Q: The target is a DUF1413 domain-containing protein from Bacillota, possibly just one domain of it. Where does the 94-residue minibinder sit?
Target sequence: MGRMSPQELKNAKKLISAMPLNQLMELKEIYGLNWSNISSPTTFGKDFKAEYDNGSFPNLSSHGVKINGNNHQRYERIR
Starting binder: SLSKAERLAAAQKLQDAIIENNKNNDDPDFGKATPEEVKKSAEEFVSRIEKQLNSVSASGLDSAISKIIVQLSVLPPSYKAAIIKKLEAKKAAD

Computed backbone of the complex, before any changes:
Amino acid sequence: MGRMSPQELKNAKKLISAMPLNQLMELKEIYGLNWSNISSPTTFGKDFKAEYDNGSFPNLSSHGVKINGNNHQRYERIR
Amino acid sequence: SLSKAERLAAAQKLQDAIIENNKNNDDPDFGKATPEEVKKSAEEFVSRIEKQLNSVSASGLDSAISKIIVQLSVLPPSYKAAIIKKLEAKKAAD
Repeated sequence: MGRMSPQELKNAKKLISAMPLNQLMELKEIYGLNWSNISSPTTFGKDFKAEYDNGSFPNLSSHGVKINGNNHQRYERIR
Repeated sequence: SLSKAERLAAAQKLQDAIIENNKNNDDPDFGKATPEEVKKSAEEFVSRIEKQLNSVSASGLDSAISKIIVQLSVLPPSYKAAIIKKLEAKKAAD
């Protein structure tokens, strides 16, 4: 279930639009300087994935990499 | 690494881009921090920008500036205004 506010969705879409095409990136890389402002990165990552699964980011493709219970979800801008 | 002239030009490009972005910005100020916290955060943002630029060659500078501009564009309007002031102050201290 998506849990991002309208402003958070708008911000995410702006950052996604600046991603290089066809390059896998983790959220920390996508958000760059903004990542340190995220108070709960684990919760944010789950919320972002939920929005992705709900179709909120149609230009994005997901390639999940899980390492010992850690979710290192990678995303790729496809258009 | 960048020369002093290149760093000054980069700071000017960033300031100009943020001013233009904030001029046309219709986002509400979604920041929840006090004015004092915003000022401190702006100082930290500028410090992180400087560190990021210190690791960039002259050939990578334009790409780095473009990425920084997008990252700053999603900040609350009050944060952008404070960053503009901090960049101006650092240019003047040059």

A: It covers a target helix bearing Gln7, Lys10, Asn11, Lys14, Leu15 and Ala18, and a second stretch from Gly32 to Asn37. All structures and outcomes here are computed predictions, untested by experiment. Each variant is compared with the parent sequence, the best design up to that point.

Q: What does Q71I do? Gln71, in the binder's third helix, lies against target Gly32 and Leu33 and hydrogen-bonds to the Leu33 backbone, while its own backbone bonds to Asn34.

A: It is predicted to bind far worse, with no reliable placement on the target. Isoleucine's side chain cannot form hydrogen bonds, which probably costs an anchor to that loop.

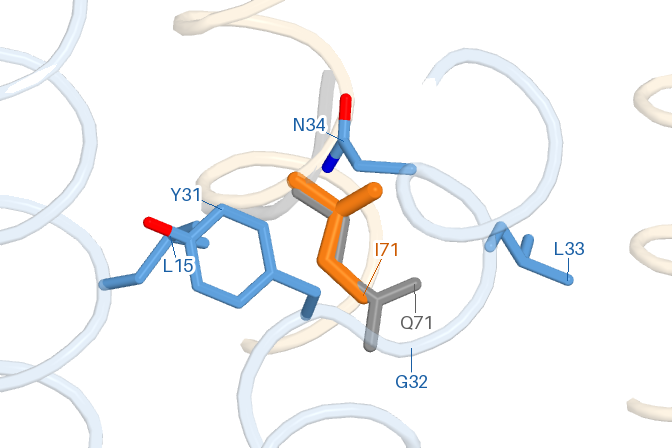
Q71I near target Gly32, Leu33 and Asn34, with the old side chain gray, the new one orange and target residues blue. Throughout, dashed lines are the polar contacts of just the one model drawn; the discussion ignores those that don't recur across predictions.

Q: And L75F, where the binder's loop residue Leu75 only grazes target Asn34 and Asn37?

A: The variant ranks much lower, and its position is uncertain. A rigid ring may not fit there, though such light contacts explain little.

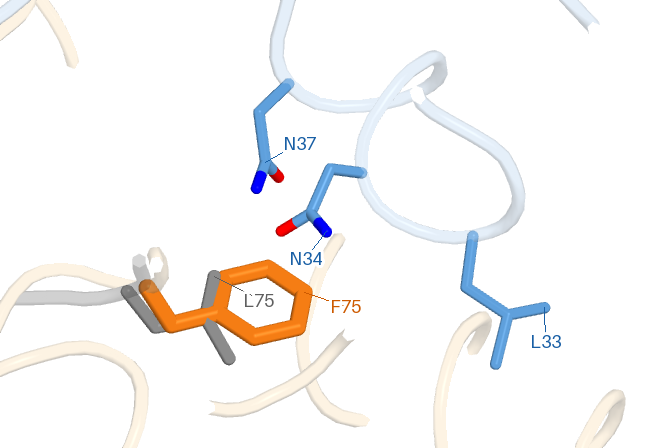
L75F beside target Leu33, Asn34 and Asn37.

Q: What about F30R/F45L/R48V/S73R? Binder Phe30 rests on target Gln7, Phe45 on Leu33 and Asn37, Arg48 hydrogen-bonds to Ser36, and Ser73 brushes Lys14.

A: The modelled interface deteriorates sharply, leaving no trustworthy arrangement. Losing aromatic surface or putting arginine near Lys14 could contribute, but the replacements cannot be judged separately.

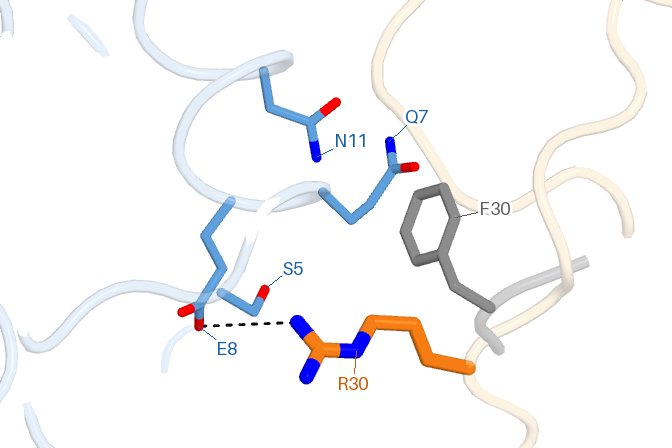
F30R near target Gln7, Glu8 and Asn11.

Q: P28Q/F30L/F45L/I49N changes the same phenylalanines, plus binder Pro28 and Ile49, which skim target Gln7 and Leu33 respectively. How does it fare?

A: It is predicted to impair binding severely, and no convincing complex emerges. Smaller or more polar residues may cover Leu33 poorly, although the loop changes could matter as much.

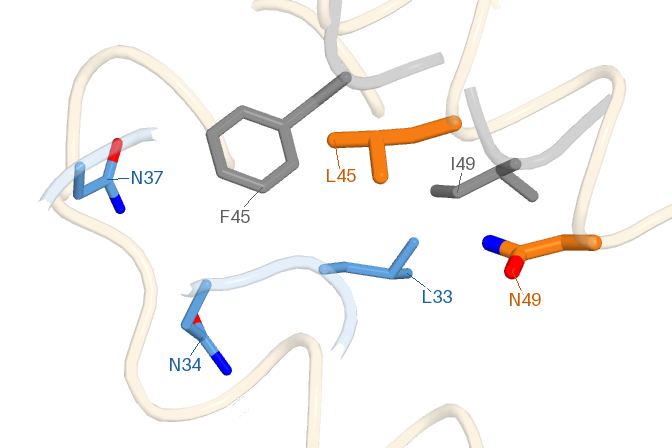
F45L and I49N near target Leu33, Asn34 and Asn37.

Q: Binder Val74 nestles against target Asn11, Lys14 and Leu15, with a backbone hydrogen bond to Asn11. What happens with V74H?

A: This ranks far lower, with no dependable binding geometry. A polar ring seems a poor match for Leu15 and the aliphatic stem of Lys14.

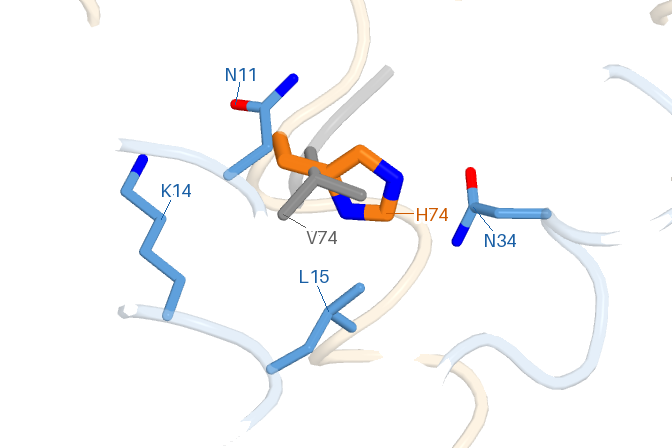
V74H laid onto the parent's pose, with target Asn11, Lys14 and Leu15.

Q: And V74S, at the same spot?

A: Predicted binding is again much worse, and the docking is unresolved. Serine is small, so together these variants suggest a need for nonpolar contact beyond simply avoiding bulk.

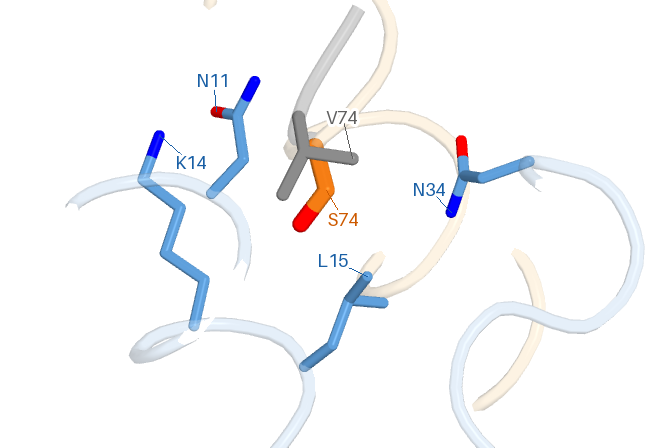
V74S among target Asn11, Lys14, Leu15 and Asn34.

Q: What of D27Y/F30P/V70T/Q71S? Binder Asp27 hydrogen-bonds to target Gln7 and forms a salt bridge with Lys10, Phe30 touches Gln7, Val70 meets Ala18, and Gln71 holds the Leu33 loop.

A: The modelled interface deteriorates badly and has no well-defined pose. Serine is probably too short to replace Gln71's side-chain bond, but the other changes confound that reading.

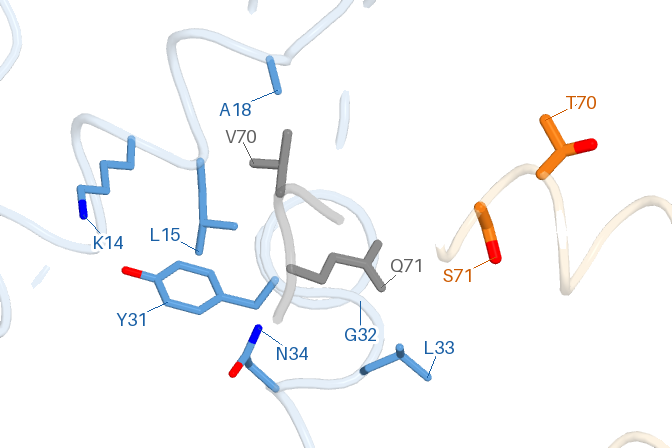
Q71S and V70T laid onto the parent's pose, near target Ala18, Gly32, Leu33 and Asn34.

Q: Binder Ser73 has only a glancing contact with target Lys14. What does S73D give?

A: A variant predicted to bind far worse, without a credible placement. No salt bridge can be inferred, and aspartate's poor helix propensity is one possible cause.

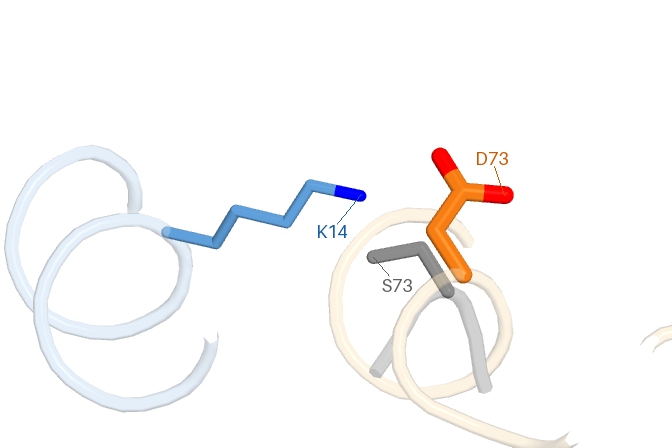
S73D next to target Lys14.

Q: How about L75T, replacing the binder leucine at the edge of target Asn34 and Asn37?

A: It ranks lower, a plain loss rather than a drastic one, and its pose is doubtful. With phenylalanine also disfavored, leucine's shape may support the binder's own structure.

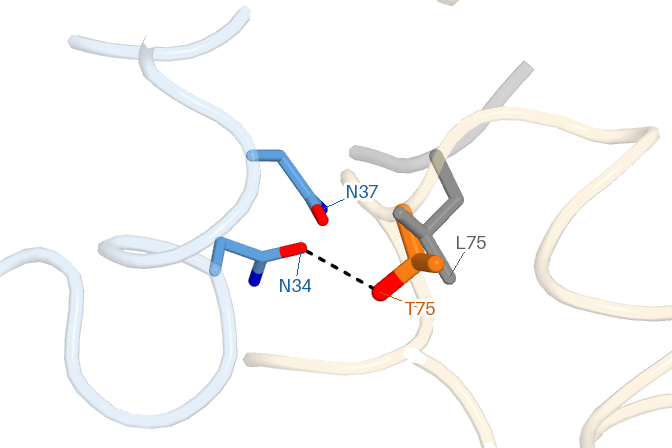
L75T near target Asn34 and Asn37.

Q: What does D27Y do alone, replacing the binder aspartate that engages target Gln7 and Lys10?

A: It is predicted to impair binding greatly, and the complex becomes uncertain. Tyrosine cannot keep the salt bridge, which this parent sequence may depend on.

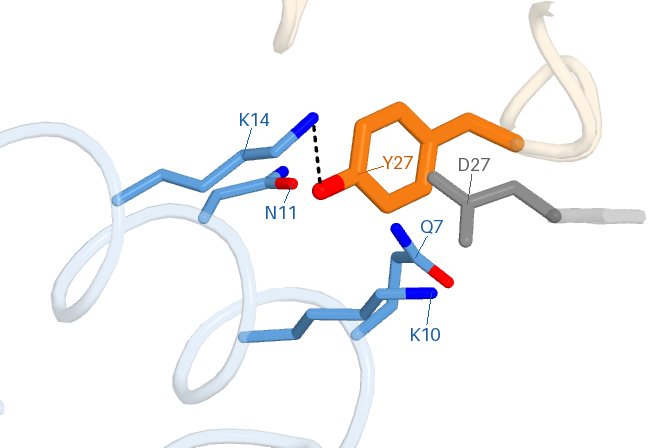
D27Y beside target Gln7, Lys10, Asn11 and Lys14.

Q: And D27N/F45S/R48L/V70W? Binder Asp27 contacts target Gln7 and Lys10, Phe45 contacts Leu33 and Asn37, Arg48 bonds to Ser36, and Val70 touches Ala18.

A: The combination ranks far below the parent sequence, with no secure orientation. Tryptophan might crowd Ala18, but charge and packing are lost elsewhere too.

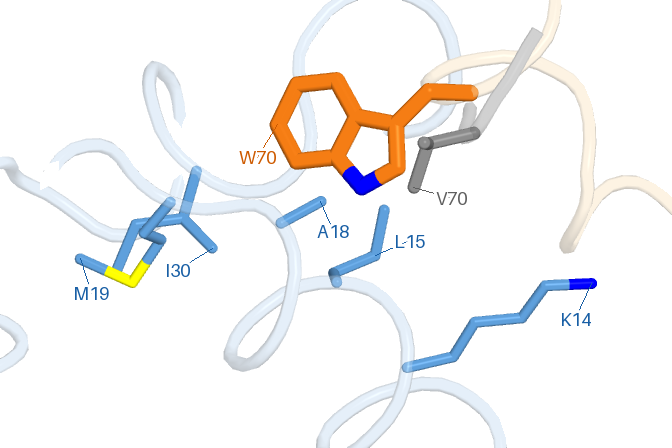
V70W near target Lys14, Leu15 and Ala18.

Q: F30G/R48S/V70K/K80I alters the binder residues facing target Gln7, Ser36 and Ala18, plus Lys80 in the fourth helix, which has no consistent target contact. The result?

A: Much worse predicted binding, and no clear docking. Lysine at 70 might be repelled by target Lys14, and glycine might loosen the loop, though neither effect is isolated.

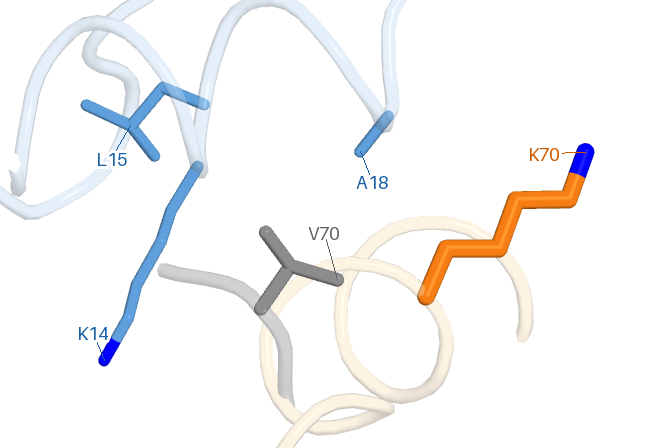
V70K laid onto the parent's pose, with target Lys14, Leu15 and Ala18.

Q: What about S73W, at the binder serine that brushes target Lys14?

A: The modelled interface deteriorates steeply, and placement is unreliable. Since aspartate also fares poorly, the position may need a small neutral residue, but the contacts don't establish why.

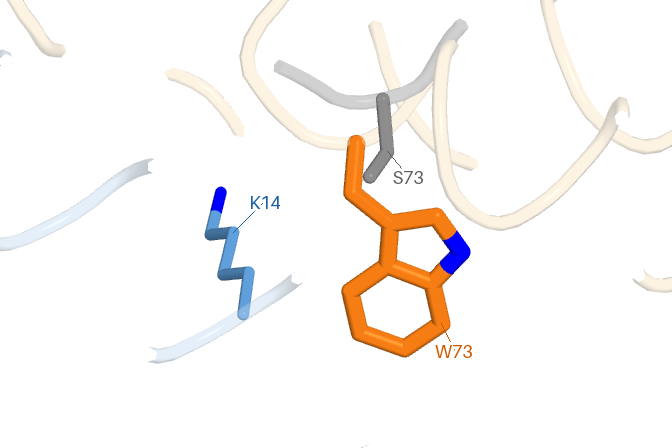
S73W laid onto the parent's pose, beside target Lys14.

Q: And D27Y/F45K/I68F/V74I? Binder Asp27 engages target Gln7 and Lys10, Phe45 and Ile68 both touch Leu33, Phe45 also meets Asn37, and Val74 sits against Asn11, Lys14 and Leu15.

A: This is predicted to bind far better and becomes the parent sequence. Lys45 lies along target Leu33 and hydrogen-bonds to its backbone, Ser36 and Asn37. Phe68 stays on Leu33, which binder Ile49 and Leu72 now also press against. Ile74 keeps valine's packing partners and adds Asn34, though the backbone bond to Asn11 goes, and binder Val70 reaches Lys14. Tyr27 only grazes Gln7 and Asn11.

A tighter enclosure of Leu33, with polar bonds around it, plausibly explains the gain, but no single replacement can be credited. D27Y alone ranks far lower, so its effect is either outweighed or dependent on context.

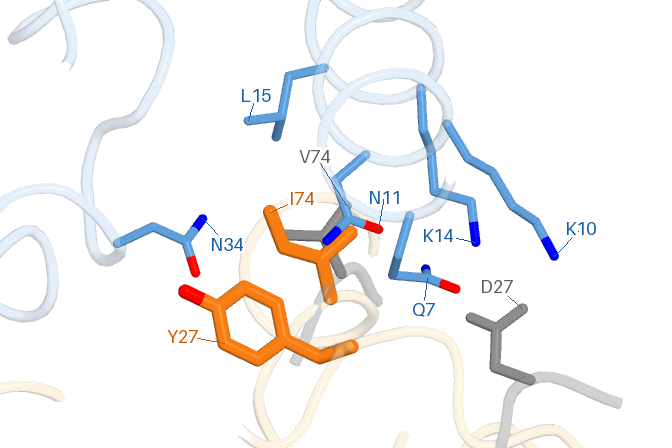
V74I and D27Y with target Gln7, Lys10, Asn11, Lys14, Leu15 and Asn34.

Q: Binder Leu72 now rests on target Leu33. What does L72Y do?

A: It ranks far below the new parent sequence and lacks a believable pose. The larger, hydroxyl-bearing ring may disrupt the cluster around Leu33.

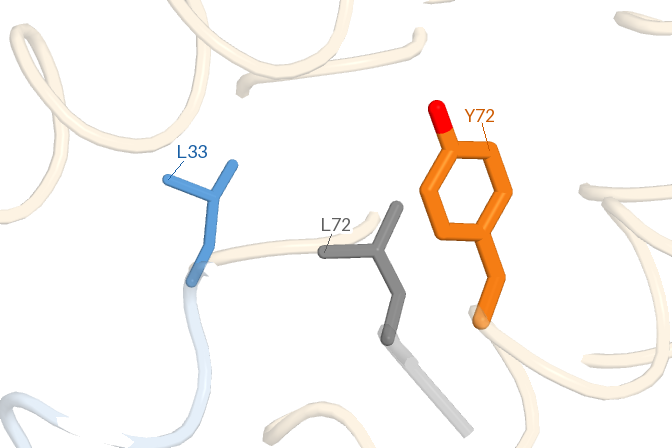
L72Y beside target Leu33.

Q: What about I74R, where the binder isoleucine contacts target Asn11, Lys14, Leu15 and Asn34?

A: It is predicted to impair binding heavily, leaving the geometry undetermined. A long cation near Lys14 and Leu15 is likely unwelcome, consistent with the other polar replacements here.

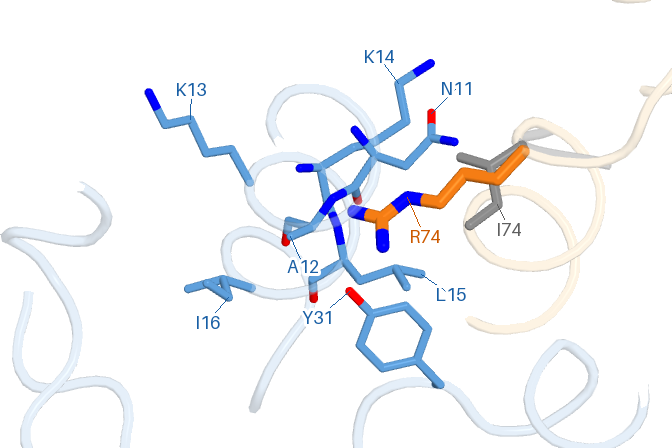
I74R laid onto the parent's pose, near target Asn11, Lys14 and Leu15.

Q: And L72M, at the binder leucine touching target Leu33?

A: The modelled interface deteriorates greatly. Met72 makes no lasting target contact, and binder Ile49 also loses Leu33. As neither methionine nor tyrosine substitutes well, leucine's branched shape probably matters beyond its hydrophobicity.

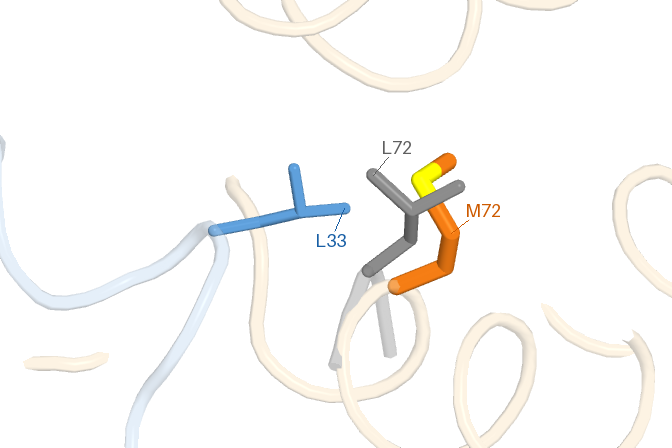
L72M near target Leu33.

Q: In this parent sequence, Arg48 of the binder's second helix leans on target Leu33. How does R48Q fare?

A: It ranks higher and is carried forward. Gln48 keeps the Leu33 contact. Elsewhere, binder Asp26 gains a backbone hydrogen bond to target Lys10 and Tyr27 settles against that lysine, while Val70 loses Leu15. Removing a positive charge near binder Lys45 may help, but the local contacts don't explain the gain.

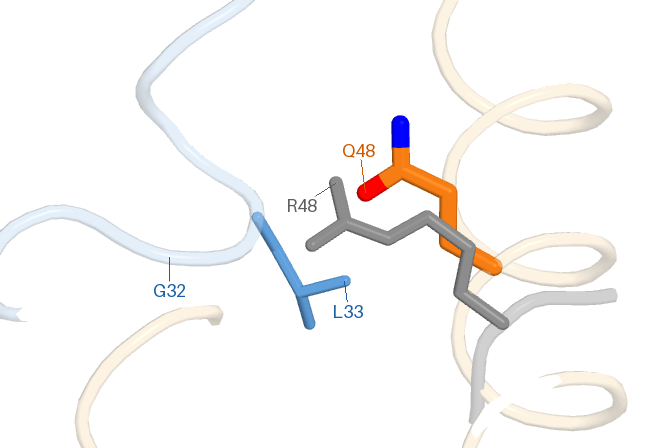
R48Q beside target Gly32 and Leu33.

Q: What happens with P28M, where the binder's loop proline lies against target Gln7?

A: It is predicted to improve binding and becomes the parent sequence. Met28 reaches a different patch, made of target Tyr31, Ile38 and Phe44. Binder Asp26 trades its backbone bond to Lys10 for packing and a salt bridge, while Tyr27 stops packing on Lys10 and Asn11 and gains a backbone bond to Asn11. Removing proline probably frees the loop, letting a flexible nonpolar side chain reach these hydrophobic residues. Glutamine here appears only in a lower-ranking combination, so it offers no clean comparison.

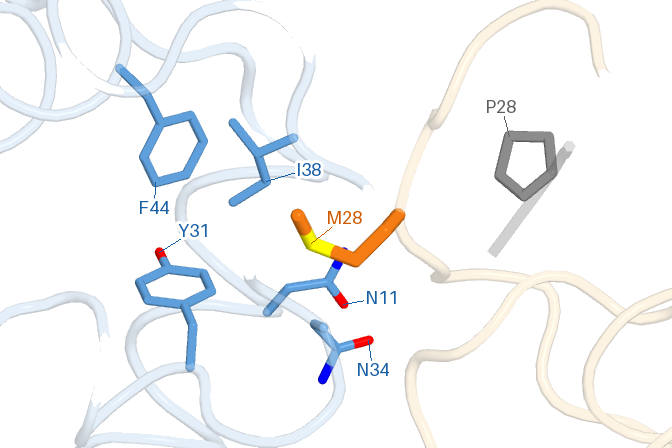
P28M with the old binder laid onto the new pose, near target Tyr31, Ile38 and Phe44.

Q: Which design is best overall?

A: The one carrying D27Y/P28M/F45K/R48Q/I68F/V74I, which ranks far above the start and has a confidently predicted interface.
Final binder: SLSKAERLAAAQKLQDAIIENNKNNDYMDFGKATPEEVKKSAEEKVSQIEKQLNSVSASGLDSAISKFIVQLSILPPSYKAAIIKKLEAKKAAD

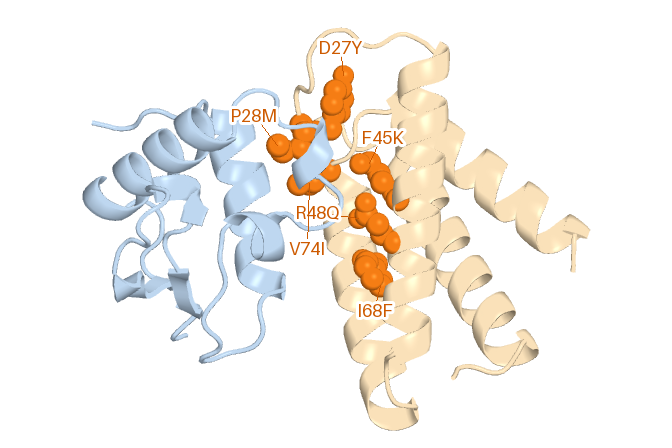
The final complex, with the target pale blue, the binder pale orange and side chains that differ from the start as orange spheres.

Q: What does this target want from a binder?

A: The predictions favor surrounding target Leu33 with nonpolar surface, here from binder Ile49, Phe68, Leu72 and the stems of Lys45 and Gln48. Long polar side chains, Lys45 and Gln71, bond to the Leu33 backbone, while Lys45 and Ser41 bond to target Asn37. Binder Phe30 covers target Asn34 and Asn37.

Against the target helix around Leu15, they favor branched aliphatic residues at binder positions 70 and 74. In the binder's loop, they favor a flexible hydrophobic residue at 28 for target Tyr31, Ile38 and Phe44, with acidic Asp26 beside Lys10. The individual evidence is clearest for Met28, Gln48, Gln71, Leu72 and a nonpolar residue at 74.

The predictions argue against polar or charged residues at 74, losing Gln71's hydrogen bonding, and swapping Leu72 even for methionine. Ser73 and Leu75 are also best kept despite their faint contacts, as is Asp27 unless other changes accompany its replacement.